Interviewer: The target is a bacterial EthD family reductase: MVRITVLYPAGEGKKFDHDYYVRKHMALVRQRLGKYGLVRTEVDKGVAGGAPGAPAPYVTAGHLYFNALADFQKGMGEHGKEIMADVPNYTNIQPQIQISEIIG

The starting antibody Fv, numbered sequentially along each chain, is: VH: EVKLVESGGGLVQPGGSLSLSCAASGFRFVRASMTWVRQPPGKALEWLALINSFLMGQTTEYSASVKGRFTISRDNSQSILYLQMNALRAEDSATYYCTRLFDMQPYMGYWGQGTTLTVSS VL: DIQMTQSPASLSVSVGETVTITCRATKNDDKYLAWYQQKQGRSPQLLVYAGKRLADGVPSRFSGSGSGTQFSLRINSLQSEDFGNYYCQHDDDDPETFGGGTKLEIK

Predicted structure:
Amino acid sequence: MVRITVLYPAGEGKKFDHDYYVRKHMALVRQRLGKYGLVRTEVDKGVAGGAPGAPAPYVTAGHLYFNALADFQKGMGEHGKEIMADVPNYTNIQPQIQISEIIG
Amino acid sequence: EVKLVESGGGLVQPGGSLSLSCAASGFRFVRASMTWVRQPPGKALEWLALINSFLMGQTTEYSASVKGRFTISRDNSQSILYLQMNALRAEDSATYYCTRLFDMQPYMGYWGQGTTLTVSS
Amino acid sequence: DIQMTQSPASLSVSVGETVTITCRATKNDDKYLAWYQQKQGRSPQLLVYAGKRLADGVPSRFSGSGSGTQFSLRINSLQSEDFGNYYCQHDDDDPETFGGGTKLEIK
Repeated sequence: MVRITVLYPAGEGKKFDHDYYVRKHMALVRQRLGKYGLVRTEVDKGVAGGAPGAPAPYVTAGHLYFNALADFQKGMGEHGKEIMADVPNYTNIQPQIQISEIIG
Repeated sequence: EVKLVESGGGLVQPGGSLSLSCAASGFRFVRASMTWVRQPPGKALEWLALINSFLMGQTTEYSASVKGRFTISRDNSQSILYLQMNALRAEDSATYYCTRLFDMQPYMGYWGQGTTLTVSS
Repeated sequence: DIQMTQSPASLSVSVGETVTITCRATKNDDKYLAWYQQKQGRSPQLLVYAGKRLADGVPSRFSGSGSGTQFSLRINSLQSEDFGNYYCQHDDDDPETFGGGTKLEIK
């Protein structure tokens, strides 16, 4: 099982619409990628950093769980353009992406 | 800074073949979807081909005008985009641009300077 | 297959005037366009994306609008550096299609 983590860094002038992301964007993701082995999704809202008084380094993290990376790649090859075209509707943040194998 | 440098243009006879390359630097090439766009002298821009990022399975798409004759490919280890052009015609004469989409966004945010192909007998 | 009809093809105007360029798609959807500027002898540059967002460094005198099948690029208070060619593009369709272009010339 792999996890694709989409991180939205905090920063001056950066905007993020959490309601749209949770209710519209992630619904679109599940609707389009569900048939490609998507197991579940999770959305995190940043609360704080790891030092006293530190702000969260990321305003949001989205997590997609797939049986295999190839399944995610196939789904994104078919529907990724539509999914990515929705991004400006909720944020002006350039996301950072990490692919992880779940080993614990 | 993002930099895209096309090369390989020149003179070719009708029916000939040519390979263009685009050297990319200043960004994580493997994470980018890349395109080729051409412009005949004094004419409009024409999108030709797309190759998606690694995360999107590196799938390819072609315009009807070049499908079956042109092949887009990428070398992620060298950060080079390619366009193999076969069965060239006079109407393929143009300046060819390498472009990069924004990460996870379908907009051509970055353009190279172009390389010129002339197809004539 | 989506076709983009861009108008006018050519426009001759004076500095300080306001210009509107339009694009029409053959299919109605809820998508937005991108707009590109190409100055003489230069590569194209992104002006507007997602229908109305300005690319970095683009002056606020540029604005994009519209939805469905009709979209516009407006240039308020035209400057001498604004002449050149302008192209629209559907930003999320396959194949990705450019409009035929608009040549903006100083009168």

Designer: Every structure and binding effect here is computed by a model rather than measured.

Interviewer: What does VH R28T, in CDR-H1, do?

Designer: It ranks better and becomes the running best. Neither arginine nor threonine makes a lasting target contact. Elsewhere, VL Y32 now meets target E82 and VL Y49 meets target P88, but the contacts don't explain how the swap brings that about.

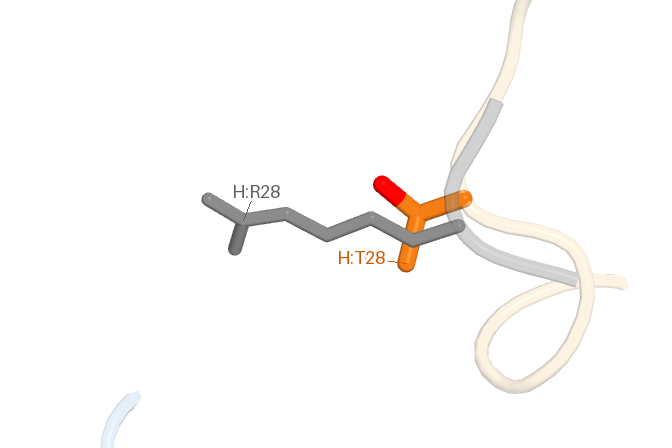
VH R28T, with the old side chain gray and the new one orange; target residues, blue in close-ups, are too distant to appear here. These views use one predicted model apiece and draw its polar contacts as dashes; only those that persist from model to model count as bonds in the text.

Interviewer: How about VH R31M and Y107I with VL D91E?

Designer: Together they are expected to hurt. In CDR-H1, VH R31 loses a hydrogen bond to the target P95 backbone. In CDR-L3, VL D91's salt bridge to target K81 disappears, although glutamate keeps the charge. VH 107, in CDR-H3, has no stable contact either way. Either loss could matter.

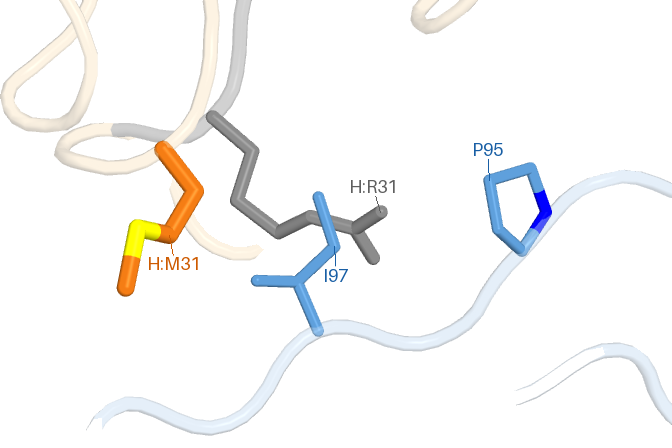
VH R31M beside target P95 and I97.

Interviewer: And VH L50I, F54V and D103N?

Designer: That trial ranks far worse, with no reliable placement on the target. Beforehand, in CDR-H2, VH L50 grazes target K81, while VH F54 rests on target L69 and makes a backbone hydrogen bond with target Q73. VH D103, in CDR-H3, hydrogen-bonds to target Q94. No single swap can be blamed.

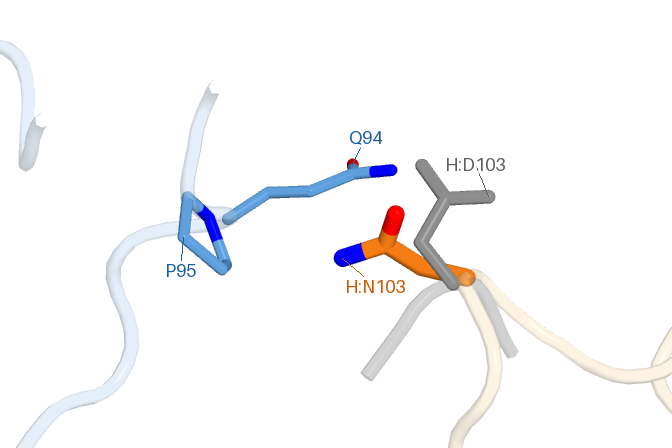
VH D103N beside target Q94 and P95.

Interviewer: What about VH F54I and Q105L with VL R53G?

Designer: They are predicted to be very damaging, and the complex becomes uncertain. Besides replacing the VH F54 ring, they alter two residues lying against target P88: VH Q105 in CDR-H3 and VL R53 in CDR-L2. Glycine cannot supply that arginine's hydrogen bonds to the target P88 backbone and N89, though its share of the damage is unknown.

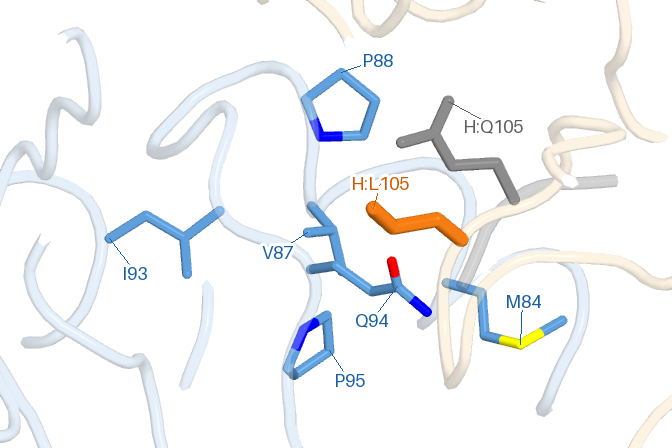
VH Q105L among target M84, V87, P88 and P95.

Interviewer: What happens with VL Y32K, in CDR-L1?

Designer: It underperforms in silico. The tyrosine lies against target E82 and A85. Lysine instead hydrogen-bonds to target N89, while VL R53 loses its own bond there. A broad ring probably covers this helical surface better than a flexible charged chain.

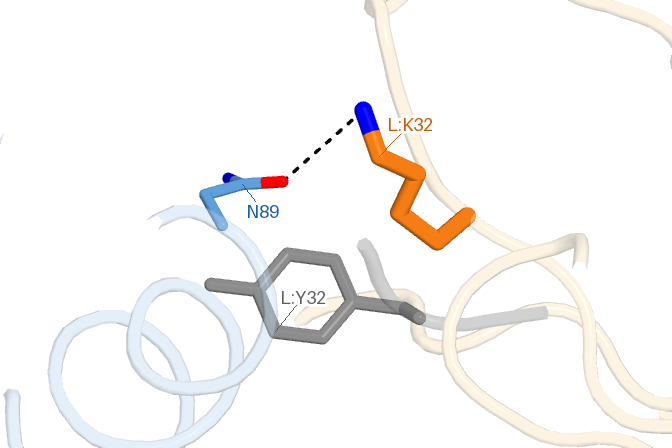
VL Y32K near target N89, with the old binder laid onto the new pose.

Interviewer: And VH L50Q?

Designer: It is predicted to be tolerated, ranking about the same, and is not kept. Leucine's glancing contact with target K81 goes, as do the contacts of VL Y32 with target E82 and VL R53 with target N89. These seem dispensable here.

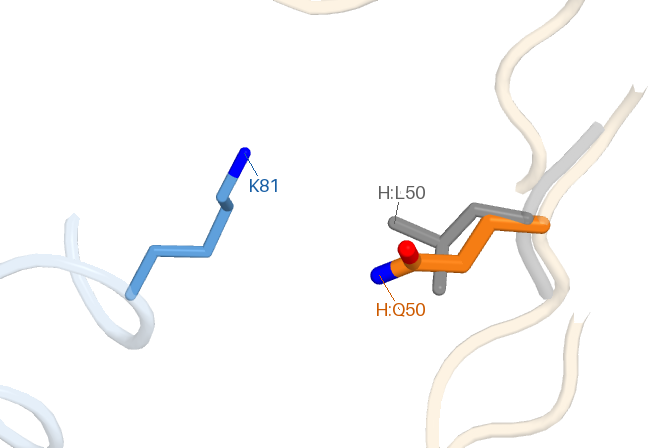
VH L50Q beside target K81.

Interviewer: How does VH L55A, in CDR-H2, fare?

Designer: It ranks far worse. Leucine nestles against target F72, I97 and I99, and with alanine the model finds no convincing arrangement. In this background, a methyl group probably leaves too much of that hydrophobic patch uncovered.

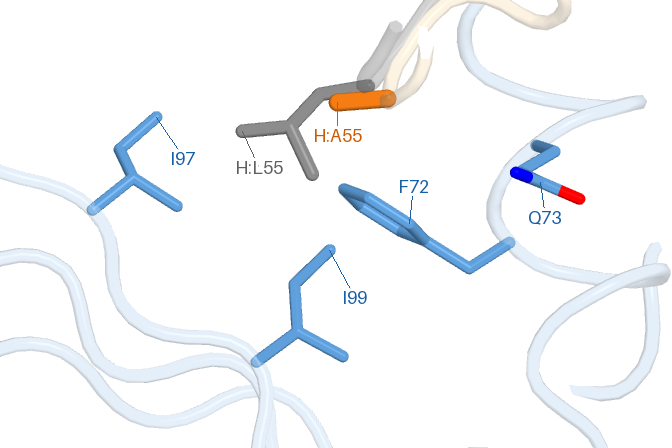
VH L55A with target F72, Q73, I97 and I99.

Interviewer: And VH L55M?

Designer: It ranks worse. Methionine keeps target F72 and I97 but misses I99, and VL Y32 slips off target E82. Leucine's branched shape may fit the patch better.

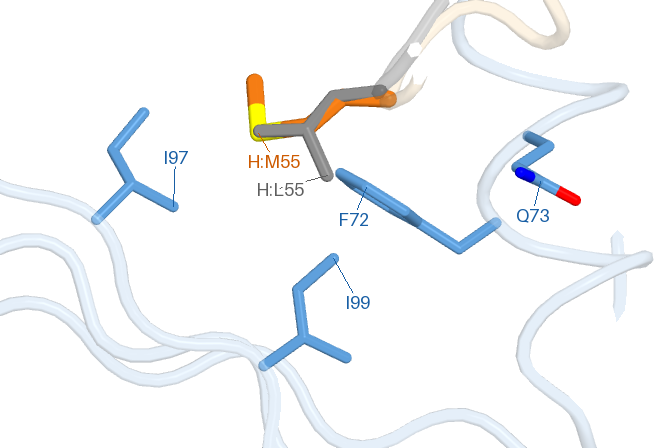
VH L55M with target F72, Q73, I97 and I99.

Interviewer: What about the framework swap VL Y49E?

Designer: It ranks about level, so the running best stands. The ring's contact with target P88 is lost, along with VL R53's hydrogen bonds to target P88 and N89. This edge appears forgiving of those losses.

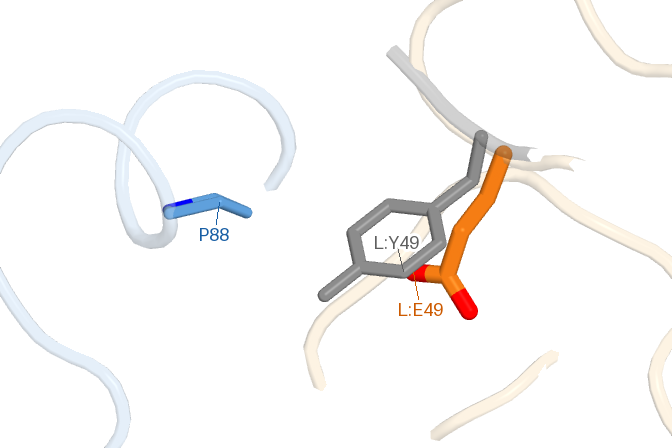
VL Y49E beside target P88.

Interviewer: What do VH F54V and P106Q with VL Y32R do?

Designer: They are expected to hurt greatly, leaving no trustworthy pose. VH P106, in CDR-H3, and VL Y32 both sit against target A85 beforehand, and VH F54 covers target L69. Each trial replacing VH F54 has fared badly, but always alongside other swaps, so its importance is only suggested.

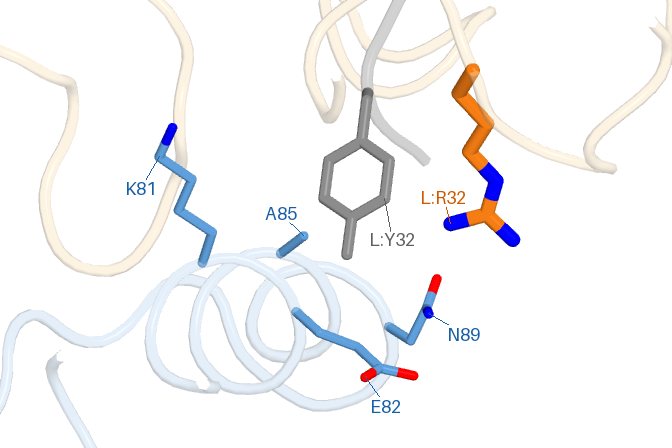
VL Y32R with target K81, E82, A85 and N89, the variant laid onto the earlier design's pose.

Interviewer: How about VH M56F, in CDR-H2?

Designer: It outperforms the running best in silico and is carried forward with VH R28T. Phenylalanine keeps methionine's contacts with target M76, G80 and M84, and its backbone gains a hydrogen bond to that of target G77. VH T59 also settles onto that glycine, although VH M104 leaves target P95 and VL R53 loses target N89. Glycines leave a helix surface open, which plausibly suits a flat ring.

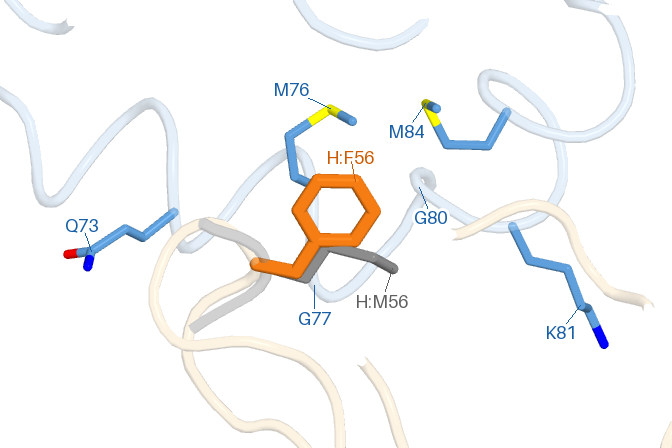
VH M56F with target M76, G77, G80 and M84.

Interviewer: And VH F56Y from there?

Designer: It is predicted to be very damaging. Tyrosine retains target M76 and G80 but loses M84 and the backbone bond to G77. Packing by VH T59 on target G77 and VH D103 on target Q94 also goes. The added hydroxyl may be too polar or bulky for this nonpolar spot.

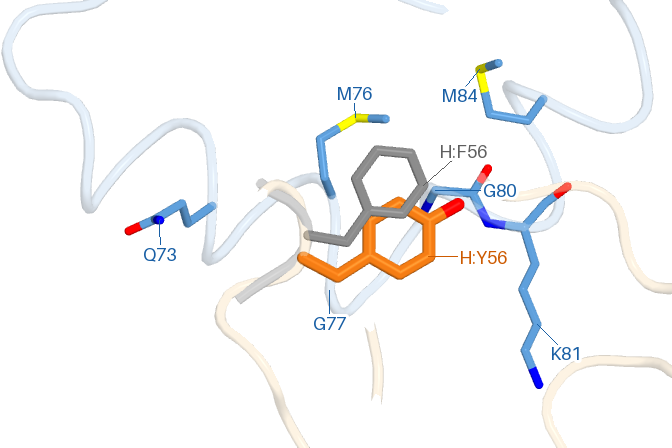
VH F56Y with target M76, G77, G80 and M84.

Interviewer: What does VH L55T do?

Designer: It ranks far worse. Threonine reaches target F72 but neither I97 nor I99, and VH T59 leaves target G77. VH R31 and M104 pick up contacts with target I97, apparently without making up for the leucine.

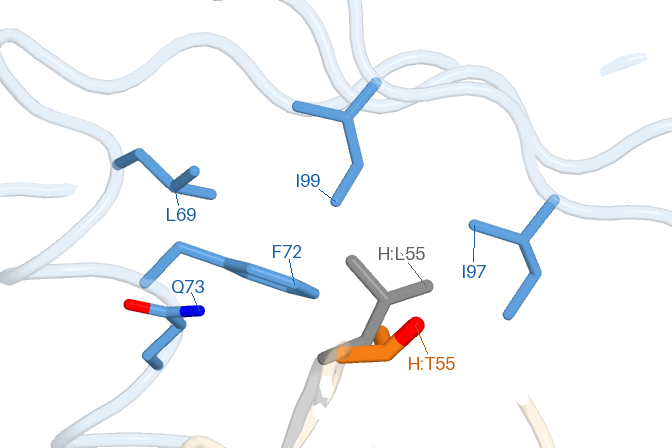
VH L55T with target L69, F72, I97 and I99.

Interviewer: And VH D103L?

Designer: It is expected to hurt. Leucine still touches target Q94, but its side chain cannot accept a hydrogen bond as aspartate does, and VH T59 loses target G77. The glutamine seems to prefer a polar partner.

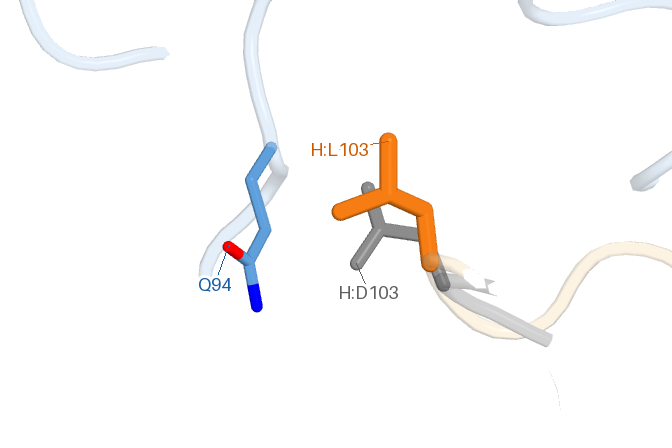
VH D103L beside target Q94.

Interviewer: How does VL Y49P fare?

Designer: It underperforms in silico. Both this position and VL R53 stop packing against target P88, though VH M104 gains target I97. Since glutamate is tolerated here, losing the ring is unlikely to be the whole cause. Proline may distort the backbone leading into CDR-L2.

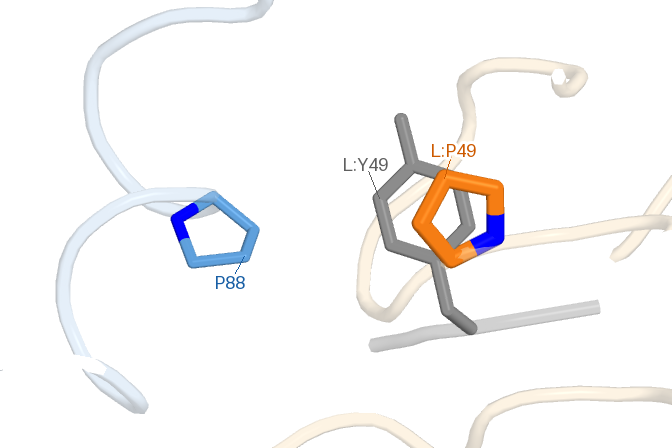
VL Y49P beside target P88.

Interviewer: What about VH R31W?

Designer: It ranks worse. Arginine only brushes target P95 in the running best, whereas tryptophan lies against target I99, and VH M104 gains target I97. The contacts don't explain the decline, a reminder that added packing need not improve a prediction.

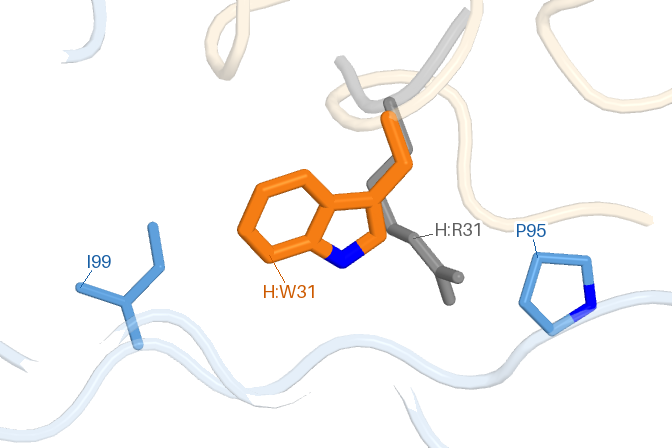
VH R31W with target P95 and I99.

Interviewer: And VH A32Y, L55S and F102R together?

Designer: They are predicted to be advantageous, and all three enter the running best. In CDR-H1, VH Y32 hydrogen-bonds to target Q94, where alanine made no contact. VH S55 merely skims target F72, Q73, M76 and I99, and VH 102, in CDR-H3, has no lasting contact before or after. The new bond may offset the lost leucine packing, but no swap is isolated. Leucine is evidently not required in every background.

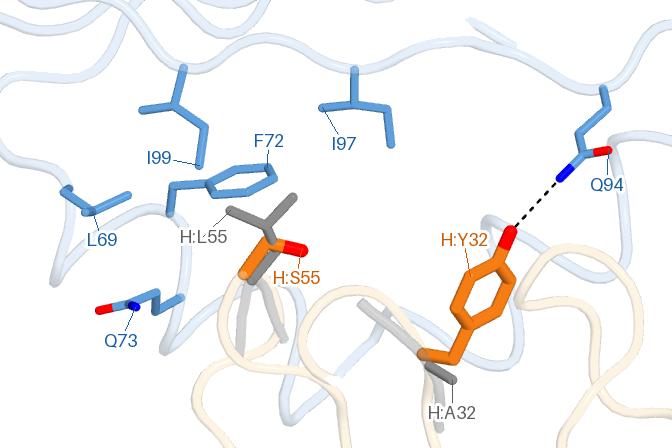
VH L55S and A32Y with target F72, Q73, Q94, I97 and I99.

Interviewer: What does VH D103F do?

Designer: It ranks far worse and is dropped. Aspartate touches and hydrogen-bonds to target Q94, while phenylalanine yields no dependable complex. Its ring cannot make that bond and may also crowd the site, which would fit the milder loss with leucine.

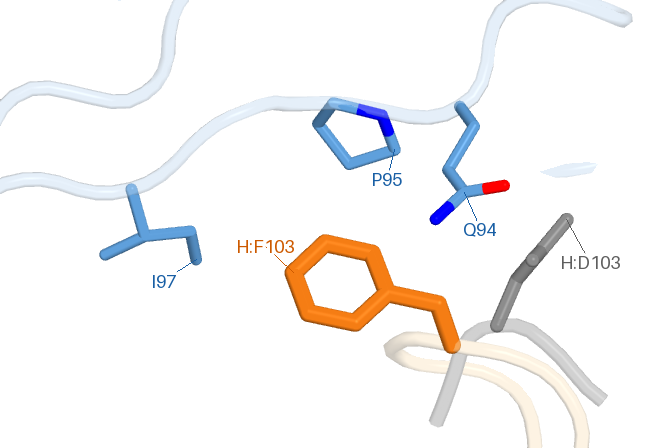
VH D103F with target Q94, P95 and I97.

Interviewer: Which design is best overall?

Designer: The one carrying VH R28T, A32Y, L55S, M56F and F102R. It ranks far better than the start and has a confidently predicted interface: VH: EVKLVESGGGLVQPGGSLSLSCAASGFTFVRYSMTWVRQPPGKALEWLALINSFSFGQTTEYSASVKGRFTISRDNSQSILYLQMNALRAEDSATYYCTRLRDMQPYMGYWGQGTTLTVSS VL: DIQMTQSPASLSVSVGETVTITCRATKNDDKYLAWYQQKQGRSPQLLVYAGKRLADGVPSRFSGSGSGTQFSLRINSLQSEDFGNYYCQHDDDDPETFGGGTKLEIK

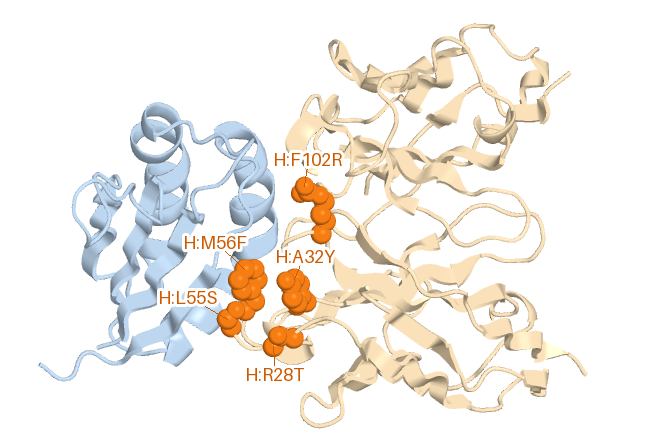
The whole final complex, target pale blue and binder pale orange, with side chains that differ from the start as orange spheres.

Interviewer: So what does this target want from a binder?

Designer: The predictions favor phenylalanine at VH 56 against target M76, G80 and M84, and probably a ring at VH 54 against target L69. They favor hydrogen-bonding partners for target Q94: VH D103 and, less certainly, VH Y32.

In the modelled complex, target K81 forms salt bridges with VH E61, VL D91 and VL E96, suggesting that acidic residues belong there. VH P106 and VL Y32 cover target K81 and A85, while VH Q105, VL Y49 and VL R53 surround target P88.

The predictions argue against tyrosine at VH 56, hydrophobic replacements at VH 103, tryptophan at VH 31, lysine at VL 32 and proline at VL 49. At VH 55, leucine outranks every lone replacement tried, and serine is supported only in company with VH A32Y and F102R.